A tyrosine on a loop of the target, a bacterial nitroreductase, offers a binder both an aromatic face to lie against and a hydroxyl for hydrogen bonding. Around it lie a second tyrosine and, further along the site, several lysines and acidic residues.

Target sequence: MHTQYLAHTVADPLSTSLKYRELLEKRRSIRFFSEKPVSKQIIENILMTASSAPSGANKQPWTFCAISSASLKAKIREAAEKEEYVNYNGRMSDAWLEDLKKFDTNWEKPFIDIAPWIVIIFKHSYELKENEEKATNYYVNESVGIAAGMLISAIHNCGLVTLTHTPSPMDFLSKLLERPKNEKPFLLLPIGYPAEDATVPELKKKDAEEVIVWFE

Starting binder sequence: MELTDNMTLPELQELLAQLEARNIALFDQEDAINDSEDYDYAEMDAVKEQIDETDAQIKAVLQQMQ

The two are predicted to dock like this:
């Protein structure tokens, strides 16, 4: 069954598109957070924005675990740092470790404790039927990626900051957060206000001619 | 069976079913590795890579079915 599409109209699409571009071009990944609280309602609104994303067959193959519990954040940090410490001191190649040194990174993840919220995005690799049969989902990574992009945009739009973090491995999160077997960790995002003195590395984004090819 | 140009719809449906079964087996392997006392990082990476490859094959089949 279908229903009529109700168009969203704007008075000046040119001005509207430029305004949105200029807003989002300011977005940066931030690793240093204020402890200033963020209301649960704000978190719900940005997560519901992400959940409105298109998905393959409208399966909406995601679960958002939003965590403000200090004790649970501490457990997440401890587990994530344990895995990163092993990588930093043993599993990473010498070339990989040299790359990390130029970005001044290590295994410590204090942002997990400091940010008022941690969101873990889980992807649904398959669906479990009532008889416990597994049914594969299609385009899962693509669908969840779109939802994550909408989440990151919504975070920035309300004056909050985040970064995308993928501890390797992330599989400990499923057990720690008691998720069903079909839910696999996709991203970890601290969410909060930036630290007053937060800094970002100088980065250059590609120019329009590097990313757009016109066929007029 | 491998994806080729000009497969019939029944052939595409059979290949899709084979790829879905392969993914389910890989999910079982992933779960077993994750539950093991001696977590093997290299084995897990290999299984995840095979899931990605199988997903890519599924996408190609679905695209031919359109």
């Amino acid at each position: 069954m279908h229903t009529q599409y109700l168009a969203h109209t704007v008075a000046d699409p040119l001005s509207t598109s430029l305004k949105y571009r200029e807003l989002l071009e300011k977005r940066r990944s931030i690793r240093f957070f204020s402890e200033k609280p963020v209301s649960k309602q704000i978190i719900e609104n940005i997560l519901m924005t992400a959940s409105s994303a298109p998905s393959g067959a409208n399966k909406q193959p995601w679960t958002f675990c939003a965590i403000s519990s200090a004790s649970l954040k501490a457990k997440i940090r401890e587990a994530a740092e344990k895995e990163e410490y092993v990588n930093y001191n043993g599993r990473m190649s010498d070339a990989w470790l040299e790359d990390l040194k130029k970005f001044d990174t290590n295994w410590e993840k204090p942002f997990i404790d400091i940010a008022p919220w941690i969101v873990i995005i889980f992807k649904h690799s398959y669906e479990l039927k009532e008889n416990e049969e597994k049914a594969t989902n299609y385009y899962v990574n693509e669908s969840v990626g779109i939802a994550a992009g909408m989440l990151i945009s919504a975070i920035h739009n309300c004056g909050l900051v985040t970064l995308t973090h993928t501890p390797s491995p992330m599989d400990f999160l499923s057990k720690l957060l008691e998720r069903p077997k079909n839910e696999k960790p996709f991203l970890l995002l601290p969410i909060g206000y930036p630290a007053e003195d937060a800094t970002v590395p100088e980065l250059k984004k590609k120019d329009a001619e590097e990313v757009i090819v016109w066929f007029e | 069976m491998e994806l080729t140009d000009n497969m019939t719809l029944p052939e595409l449906q059979e290949l899709l079913a084979q790829l879905e079964a392969r993914n389910i087996a890989l999910f079982d392997q992933e779960d077993a590795i994750n539950d093991s006392e001696d977590y093997d990082y290299a084995e897990m990476d290999a299984v995840k890579e095979q899931i990605d490859e199988t997903d890519a094959q599924i996408k190609a089949v679905l695209q031919q079915m359109q």

This 66-residue minibinder meets the target with two helices and the loop between them. Both helices touch that tyrosine, Tyr138. All structures and outcomes here are computed predictions, with no affinity measurements behind them. Substitutions are always in the binder, and each trial modifies the running best, initially the starting design.

## Trial 1: Tyr39His and Tyr41His

Tyr39, in the binder's loop, hydrogen-bonds to target Asp171. Tyr41, in helix 2, hydrogen-bonds to target Glu83 and touches Arg91 and Pro169. With histidine at both positions, predicted binding strength seems about level with the running best, which stays.

His39 has no stable contact, and His41 keeps only Pro169. The tyrosines' hydrogen bonds appear dispensable here.

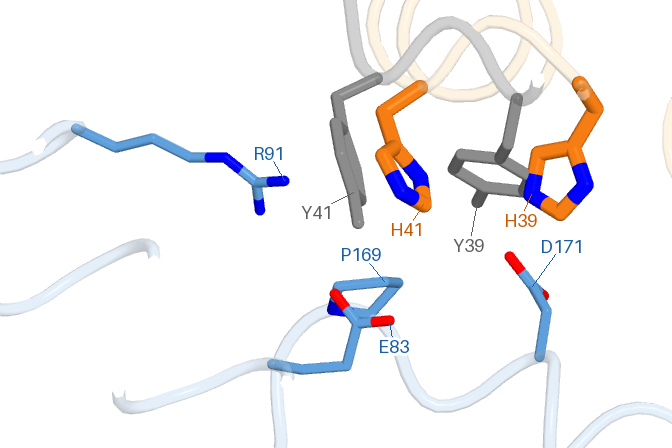
Tyr39His and Tyr41His near target Glu83, Arg91, Pro169 and Asp171, with old side chains gray, new ones orange and target residues blue. These views use one predicted model apiece and draw its polar contacts as dashes; only those that persist from model to model count as bonds in the text.

## Trial 2: Ile24Thr and Asp28Leu

Both helix 1 residues meet target Lys134, Ile24 through packing and Asp28 through a salt bridge. In the calculation, the pair of substitutions hurts binding and is dropped.

No reliable bound arrangement emerges. Losing both nonpolar bulk and a countercharge beside the lysine is a plausible cause, though the two cannot be separated.

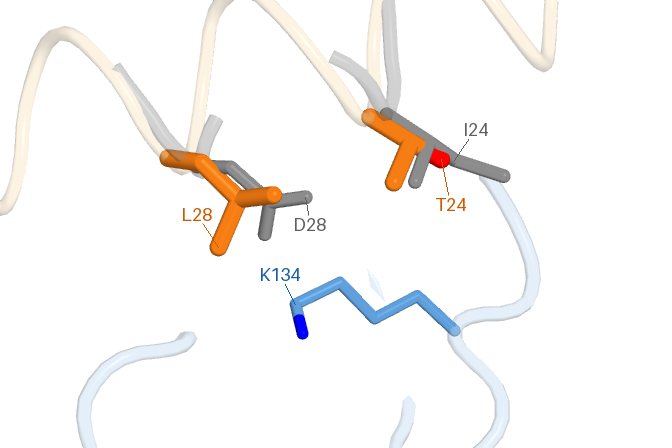
Ile24Thr and Asp28Leu beside target Lys134.

## Trial 3: Ile24Trp and Lys59Asn

Ile24 rests against target Lys134, while Lys59, in helix 2, lies along target Tyr139 and pairs with Glu142. Benchmarked against the running best, the variant ranks about equally for predicted binding and is not kept.

Trp24 reaches target Tyr126 as well as Lys134. Asn59 loses the salt bridge but hydrogen-bonds to Tyr139. Gains and losses may cancel.

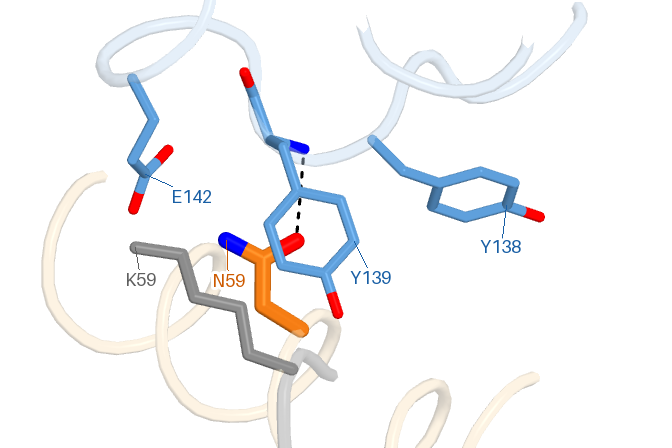
Lys59Asn with target Tyr138, Tyr139 and Glu142.

## Trial 4: Tyr39Met and Leu62Arg

Tyr39 hydrogen-bonds to target Asp171, and Leu62, in helix 2, nestles against target Tyr138 and Tyr139. Swapping in methionine and arginine is expected to leave a weaker binder, so both are discarded.

The binder cannot be placed with confidence. Since position 39 tolerated histidine, suspicion falls on replacing a nonpolar contact with a charge at 62, although this is not isolated.

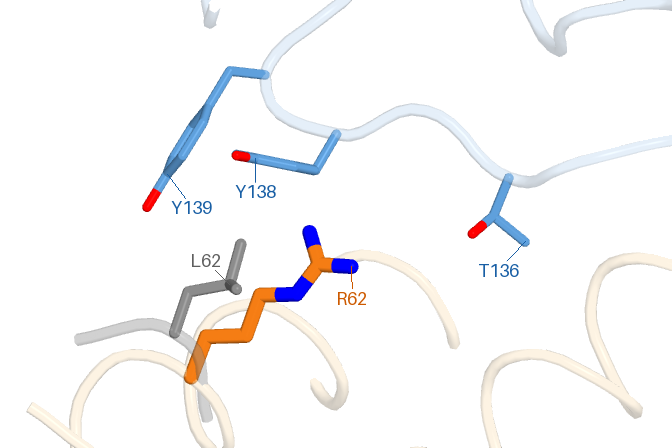
Leu62Arg with target Thr136, Tyr138 and Tyr139.

## Trial 5: Glu20Asp

Glu20, in helix 1, touches target Thr136 and Tyr138 and hydrogen-bonds to the latter. Predicted binding strength for the Glu20Asp variant seems higher, and it becomes the running best.

Asp20 hydrogen-bonds to both residues. One methylene shorter, it probably positions its carboxylate better and gives up less flexibility on binding. The gain comes despite binder Asp31 losing its links to target Tyr126 and Lys134.

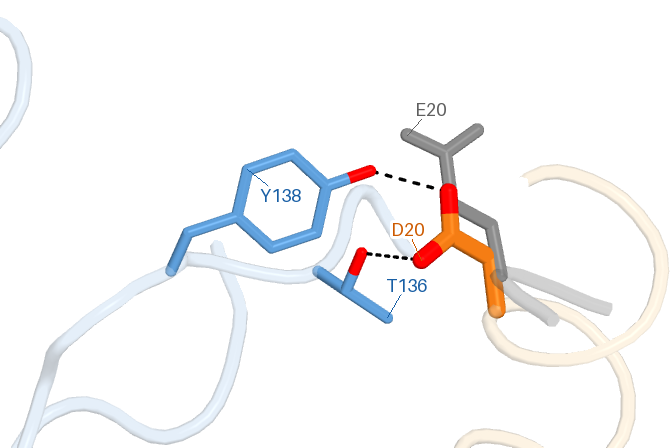
Glu20Asp with target Thr136 and Tyr138.

## Trial 6: Leu16Ala

In the running best, Leu16 of helix 1 leans on target Tyr138. When evaluated computationally, Leu16Ala hurts binding greatly and is set aside.

Ala16 makes no lasting contact, and binder Asp20 stops packing against target Thr136. A methyl group is probably too short to cover the tyrosine ring.

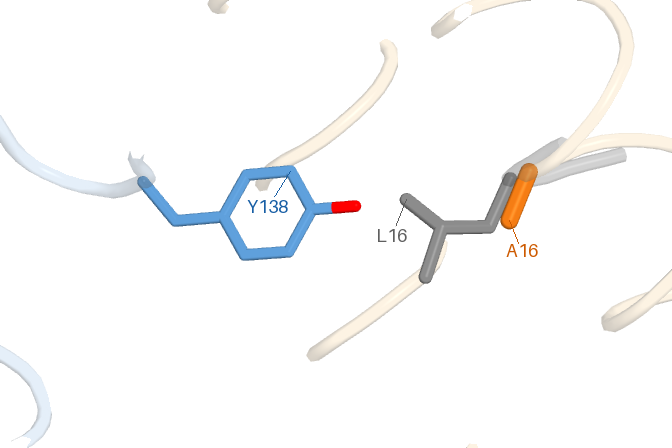
Leu16Ala beside target Tyr138.

## Trial 7: Asp20Met

Asp20 hydrogen-bonds to target Thr136 and Tyr138. Against the running best, Asp20Met ranks far lower for predicted binding, so aspartate stays.

Met20 still touches both, but hydrogen-bonds only to Thr136, through a backbone interaction. Binder Leu16 and Ile58 also lose Tyr138. A longer, nonpolar side chain seems both to forfeit the tyrosine's hydrogen bond and to disturb the surrounding packing.

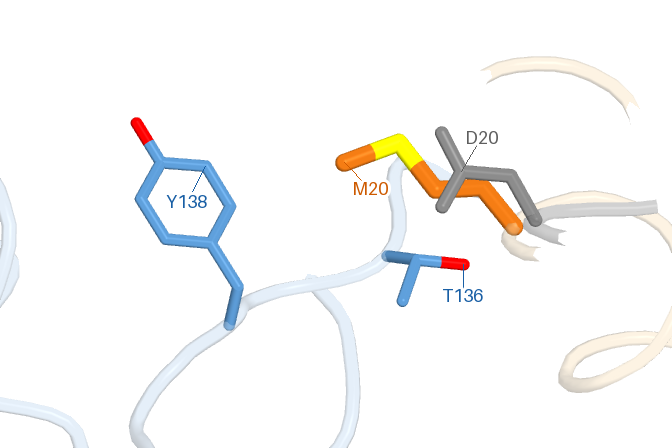
Asp20Met with target Thr136 and Tyr138.

## Trial 8: Glu30Asp

Glu30, in helix 1, lies against target Lys184 and forms a salt bridge with it, close to the like-charged Asp171. Swapping in aspartate is predicted to weaken binding, and glutamate is retained.

Asp30 keeps the salt bridge and the acidic neighbor but loses the packing, while binder Tyr39 lets go of target Pro169 and Asp171. Glutamate's extra length probably matters here, so shortening an acid is no general rule.

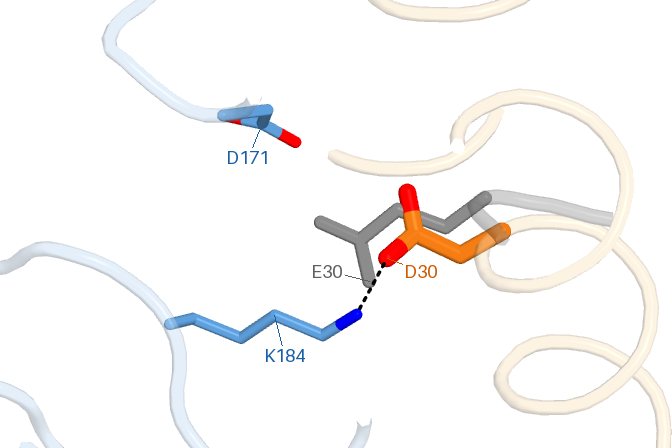
Glu30Asp with target Asp171 and Lys184.

## Trial 9: Asp20Tyr and Glu30Tyr

Asp20 bonds to target Thr136 and Tyr138, and Glu30 pairs with target Lys184. Modelled binding strength for the double tyrosine variant seems far lower, and the running best stands.

Tyr30 trades the salt bridge for a hydrogen bond to target Asp171. Tyr20 keeps Thr136, but it, Leu16 and Ile58 all lose target Tyr138. The resemblance to Asp20Met suggests crowding at position 20, though Tyr30 may contribute.

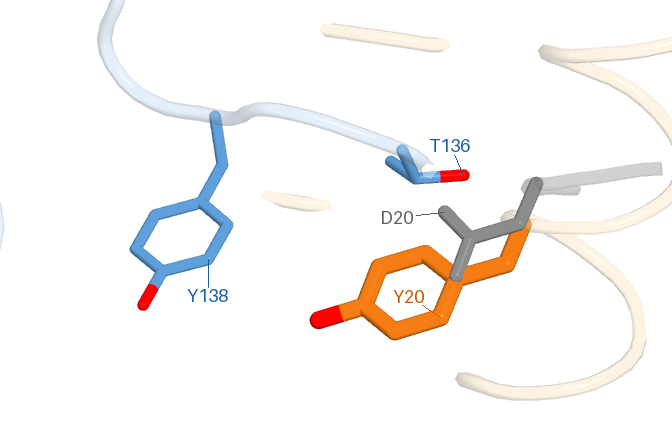
Asp20Tyr with target Thr136 and Tyr138.

## Trial 10: Asp31Glu and Asn34Ile

Late in helix 1, Asp31 touches target Lys181 and pairs with Lys184, while Asn34 makes backbone-mediated hydrogen bonds with target Asp171 and Lys175. In the calculation, the substitutions help binding, and both enter the running best.

Glu31 keeps its partners and adds a salt bridge to target Lys134 and a hydrogen bond to Tyr126. Ile34 settles against Asp171 and Lys175, retaining the backbone bond to the latter. Longer reach, added packing or both could explain the gain.

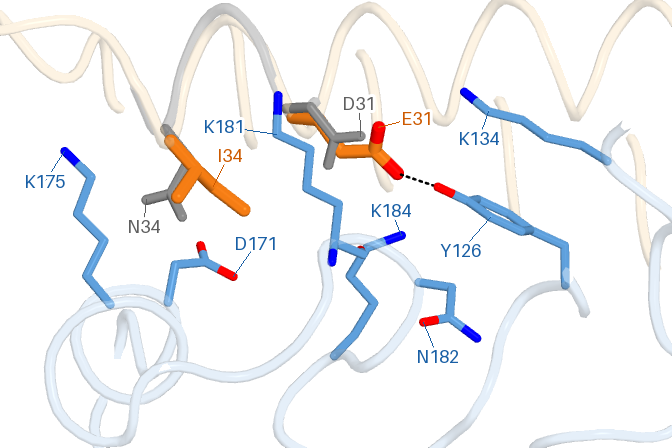
Asp31Glu and Asn34Ile among target Tyr126, Lys134, Asp171, Lys175, Lys181 and Lys184.

## Trial 11: Leu16Trp and Ile58Trp

Leu16 and Ile58 contact target Tyr138 from different helices. Benchmarked against the running best, the double tryptophan variant ranks far lower for predicted binding and is dropped.

Trp58 spreads across target Thr136, Asn137 and Tyr138, but Trp16 finds no stable partner and binder Asp20 loses Tyr138. The large rings probably do not fit this closely packed patch.

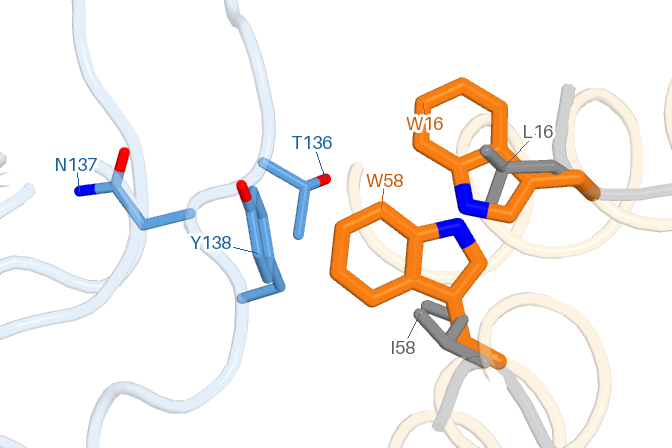
Leu16Trp and Ile58Trp with target Thr136, Asn137 and Tyr138.

## Trial 12: Tyr39Phe and Leu62Asn

Tyr39 now touches target Pro169 besides bonding to Asp171, and Leu62 contacts target Tyr138 and Tyr139. Swapping in phenylalanine and asparagine is expected to leave a much weaker binder, so neither is kept.

The prediction gives no trustworthy complex. As in trial 4, a polar residue at 62 is the likelier cause, but position 39 changes both times.

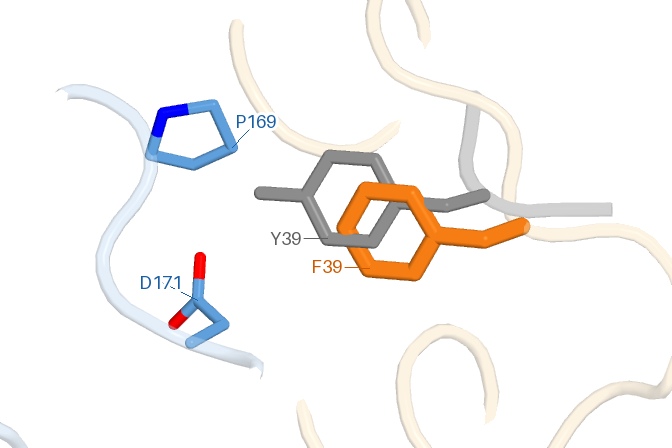
Tyr39Phe with target Pro169 and Asp171.

## Trial 13: Ile34Tyr

Ile34 sits against target Asp171 and Lys175. Predicted binding strength for Ile34Tyr seems far lower than for the running best, and isoleucine stays.

Tyr34 touches the same residues and hydrogen-bonds to the Lys175 backbone, so local contacts do not explain the drop. Further away, binder Leu16 loses target Tyr138 and Asp20 its bond to Thr136, hinting that the ring shifts the helix.

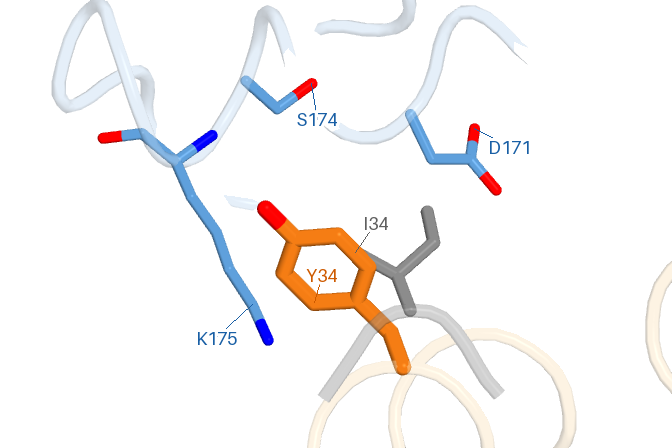
Ile34Tyr with target Asp171, Ser174 and Lys175.

## Trial 14: Asn23Gln and Lys48Arg

Asn23, in helix 1, has no consistent target contact, while Lys48, in helix 2, forms a salt bridge with target Asp171. Evaluated computationally, the pair helps binding and joins the running best.

Gln23 only grazes target Thr136, which binder Asp20 and Ile24 no longer contact, and Arg48 keeps the salt bridge. Arginine's guanidinium may engage the carboxylate better, but the contacts give no clear explanation, and neither substitution is tested alone.

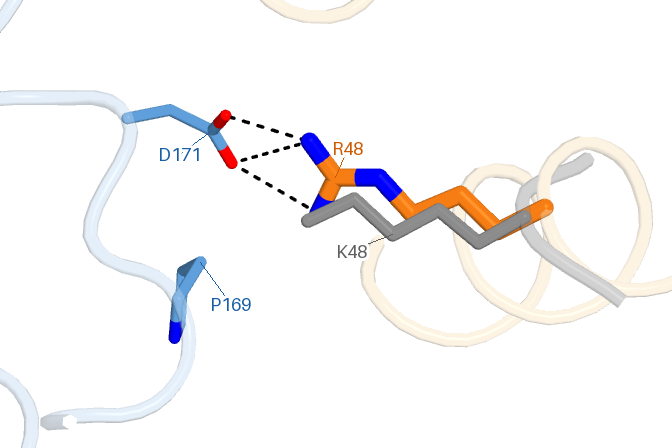
Lys48Arg with target Pro169 and Asp171.

## Trial 15: Ile34Glu and Lys59Tyr

Ile34 touches target Asp171 and has a backbone bond with Lys175. Lys59 contacts target Tyr139 and Glu142. Against the running best, the variant ranks far lower for predicted binding and is discarded.

Glu34 brings negative charge close to Asp171 and pairs with target Lys184, whose salt bridge to binder Glu31 disappears. Tyr59 keeps only Tyr139. Since losing the Glu142 bridge was tolerated in trial 3, repulsion and competition at 34 seem the likelier problem.

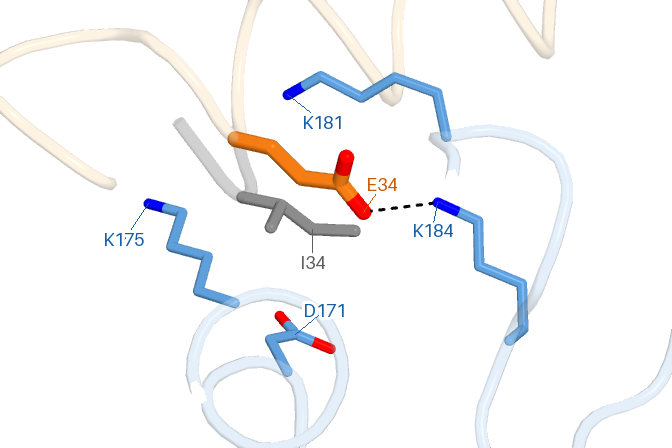
Ile34Glu among target Asp171, Lys175, Lys181 and Lys184.

## Trial 16: Ile58Arg

Ile58 rests on target Tyr138. Swapping in arginine is predicted to make a much weaker binder, so the running best is unchanged.

Arg58 still touches Tyr138 and hydrogen-bonds to target Thr136 and the Asn137 backbone. However, binder Asp20 loses its packing with Tyr138, and Leu62 loses Tyr139. The new bonds apparently cannot repay the disruption a long, charged side chain causes.

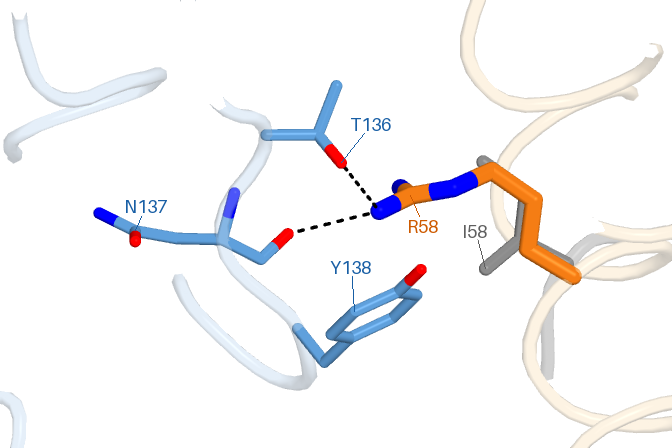
Ile58Arg with target Thr136, Asn137 and Tyr138.

## What the target asks of a binder

The best design overall comes from trial 14 and carries Glu20Asp, Asn23Gln, Asp31Glu, Asn34Ile and Lys48Arg. Its interface is confidently modelled, and its predicted binding is far better than the start's.

Final binder sequence: MELTDNMTLPELQELLAQLDARQIALFDQEEAIIDSEDYDYAEMDAVREQIDETDAQIKAVLQQMQ

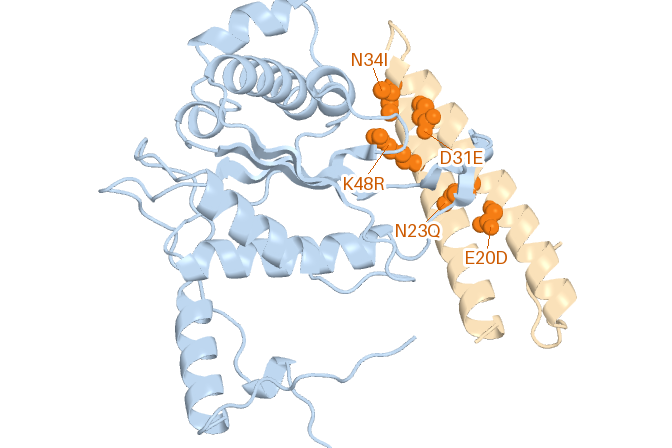
The final complex, with the target pale blue, the binder pale orange and side chains that differ from the start as orange spheres.

Around target Tyr138, the predictions favor medium-sized aliphatic side chains at binder positions 16, 58 and probably 62, with a short hydrogen-bonding aspartate at 20. Beside target Lys134 and Lys184, they favor acids: Asp28, and glutamates with enough reach at 30 and 31. Near target Asp171, they favor compact, nonpolar Ile34 and a positive charge at 48. Support for the choices at 28, 31, 48 and 62 comes only from paired substitutions. Positions 39, 41 and 59 tolerate some change.

The predictions disfavor shrinking Leu16, putting bulky or positively charged residues around Tyr138, and placing an aromatic ring or, probably, an acid at 34. New contacts tend not to pay when they displace the packing around Tyr138.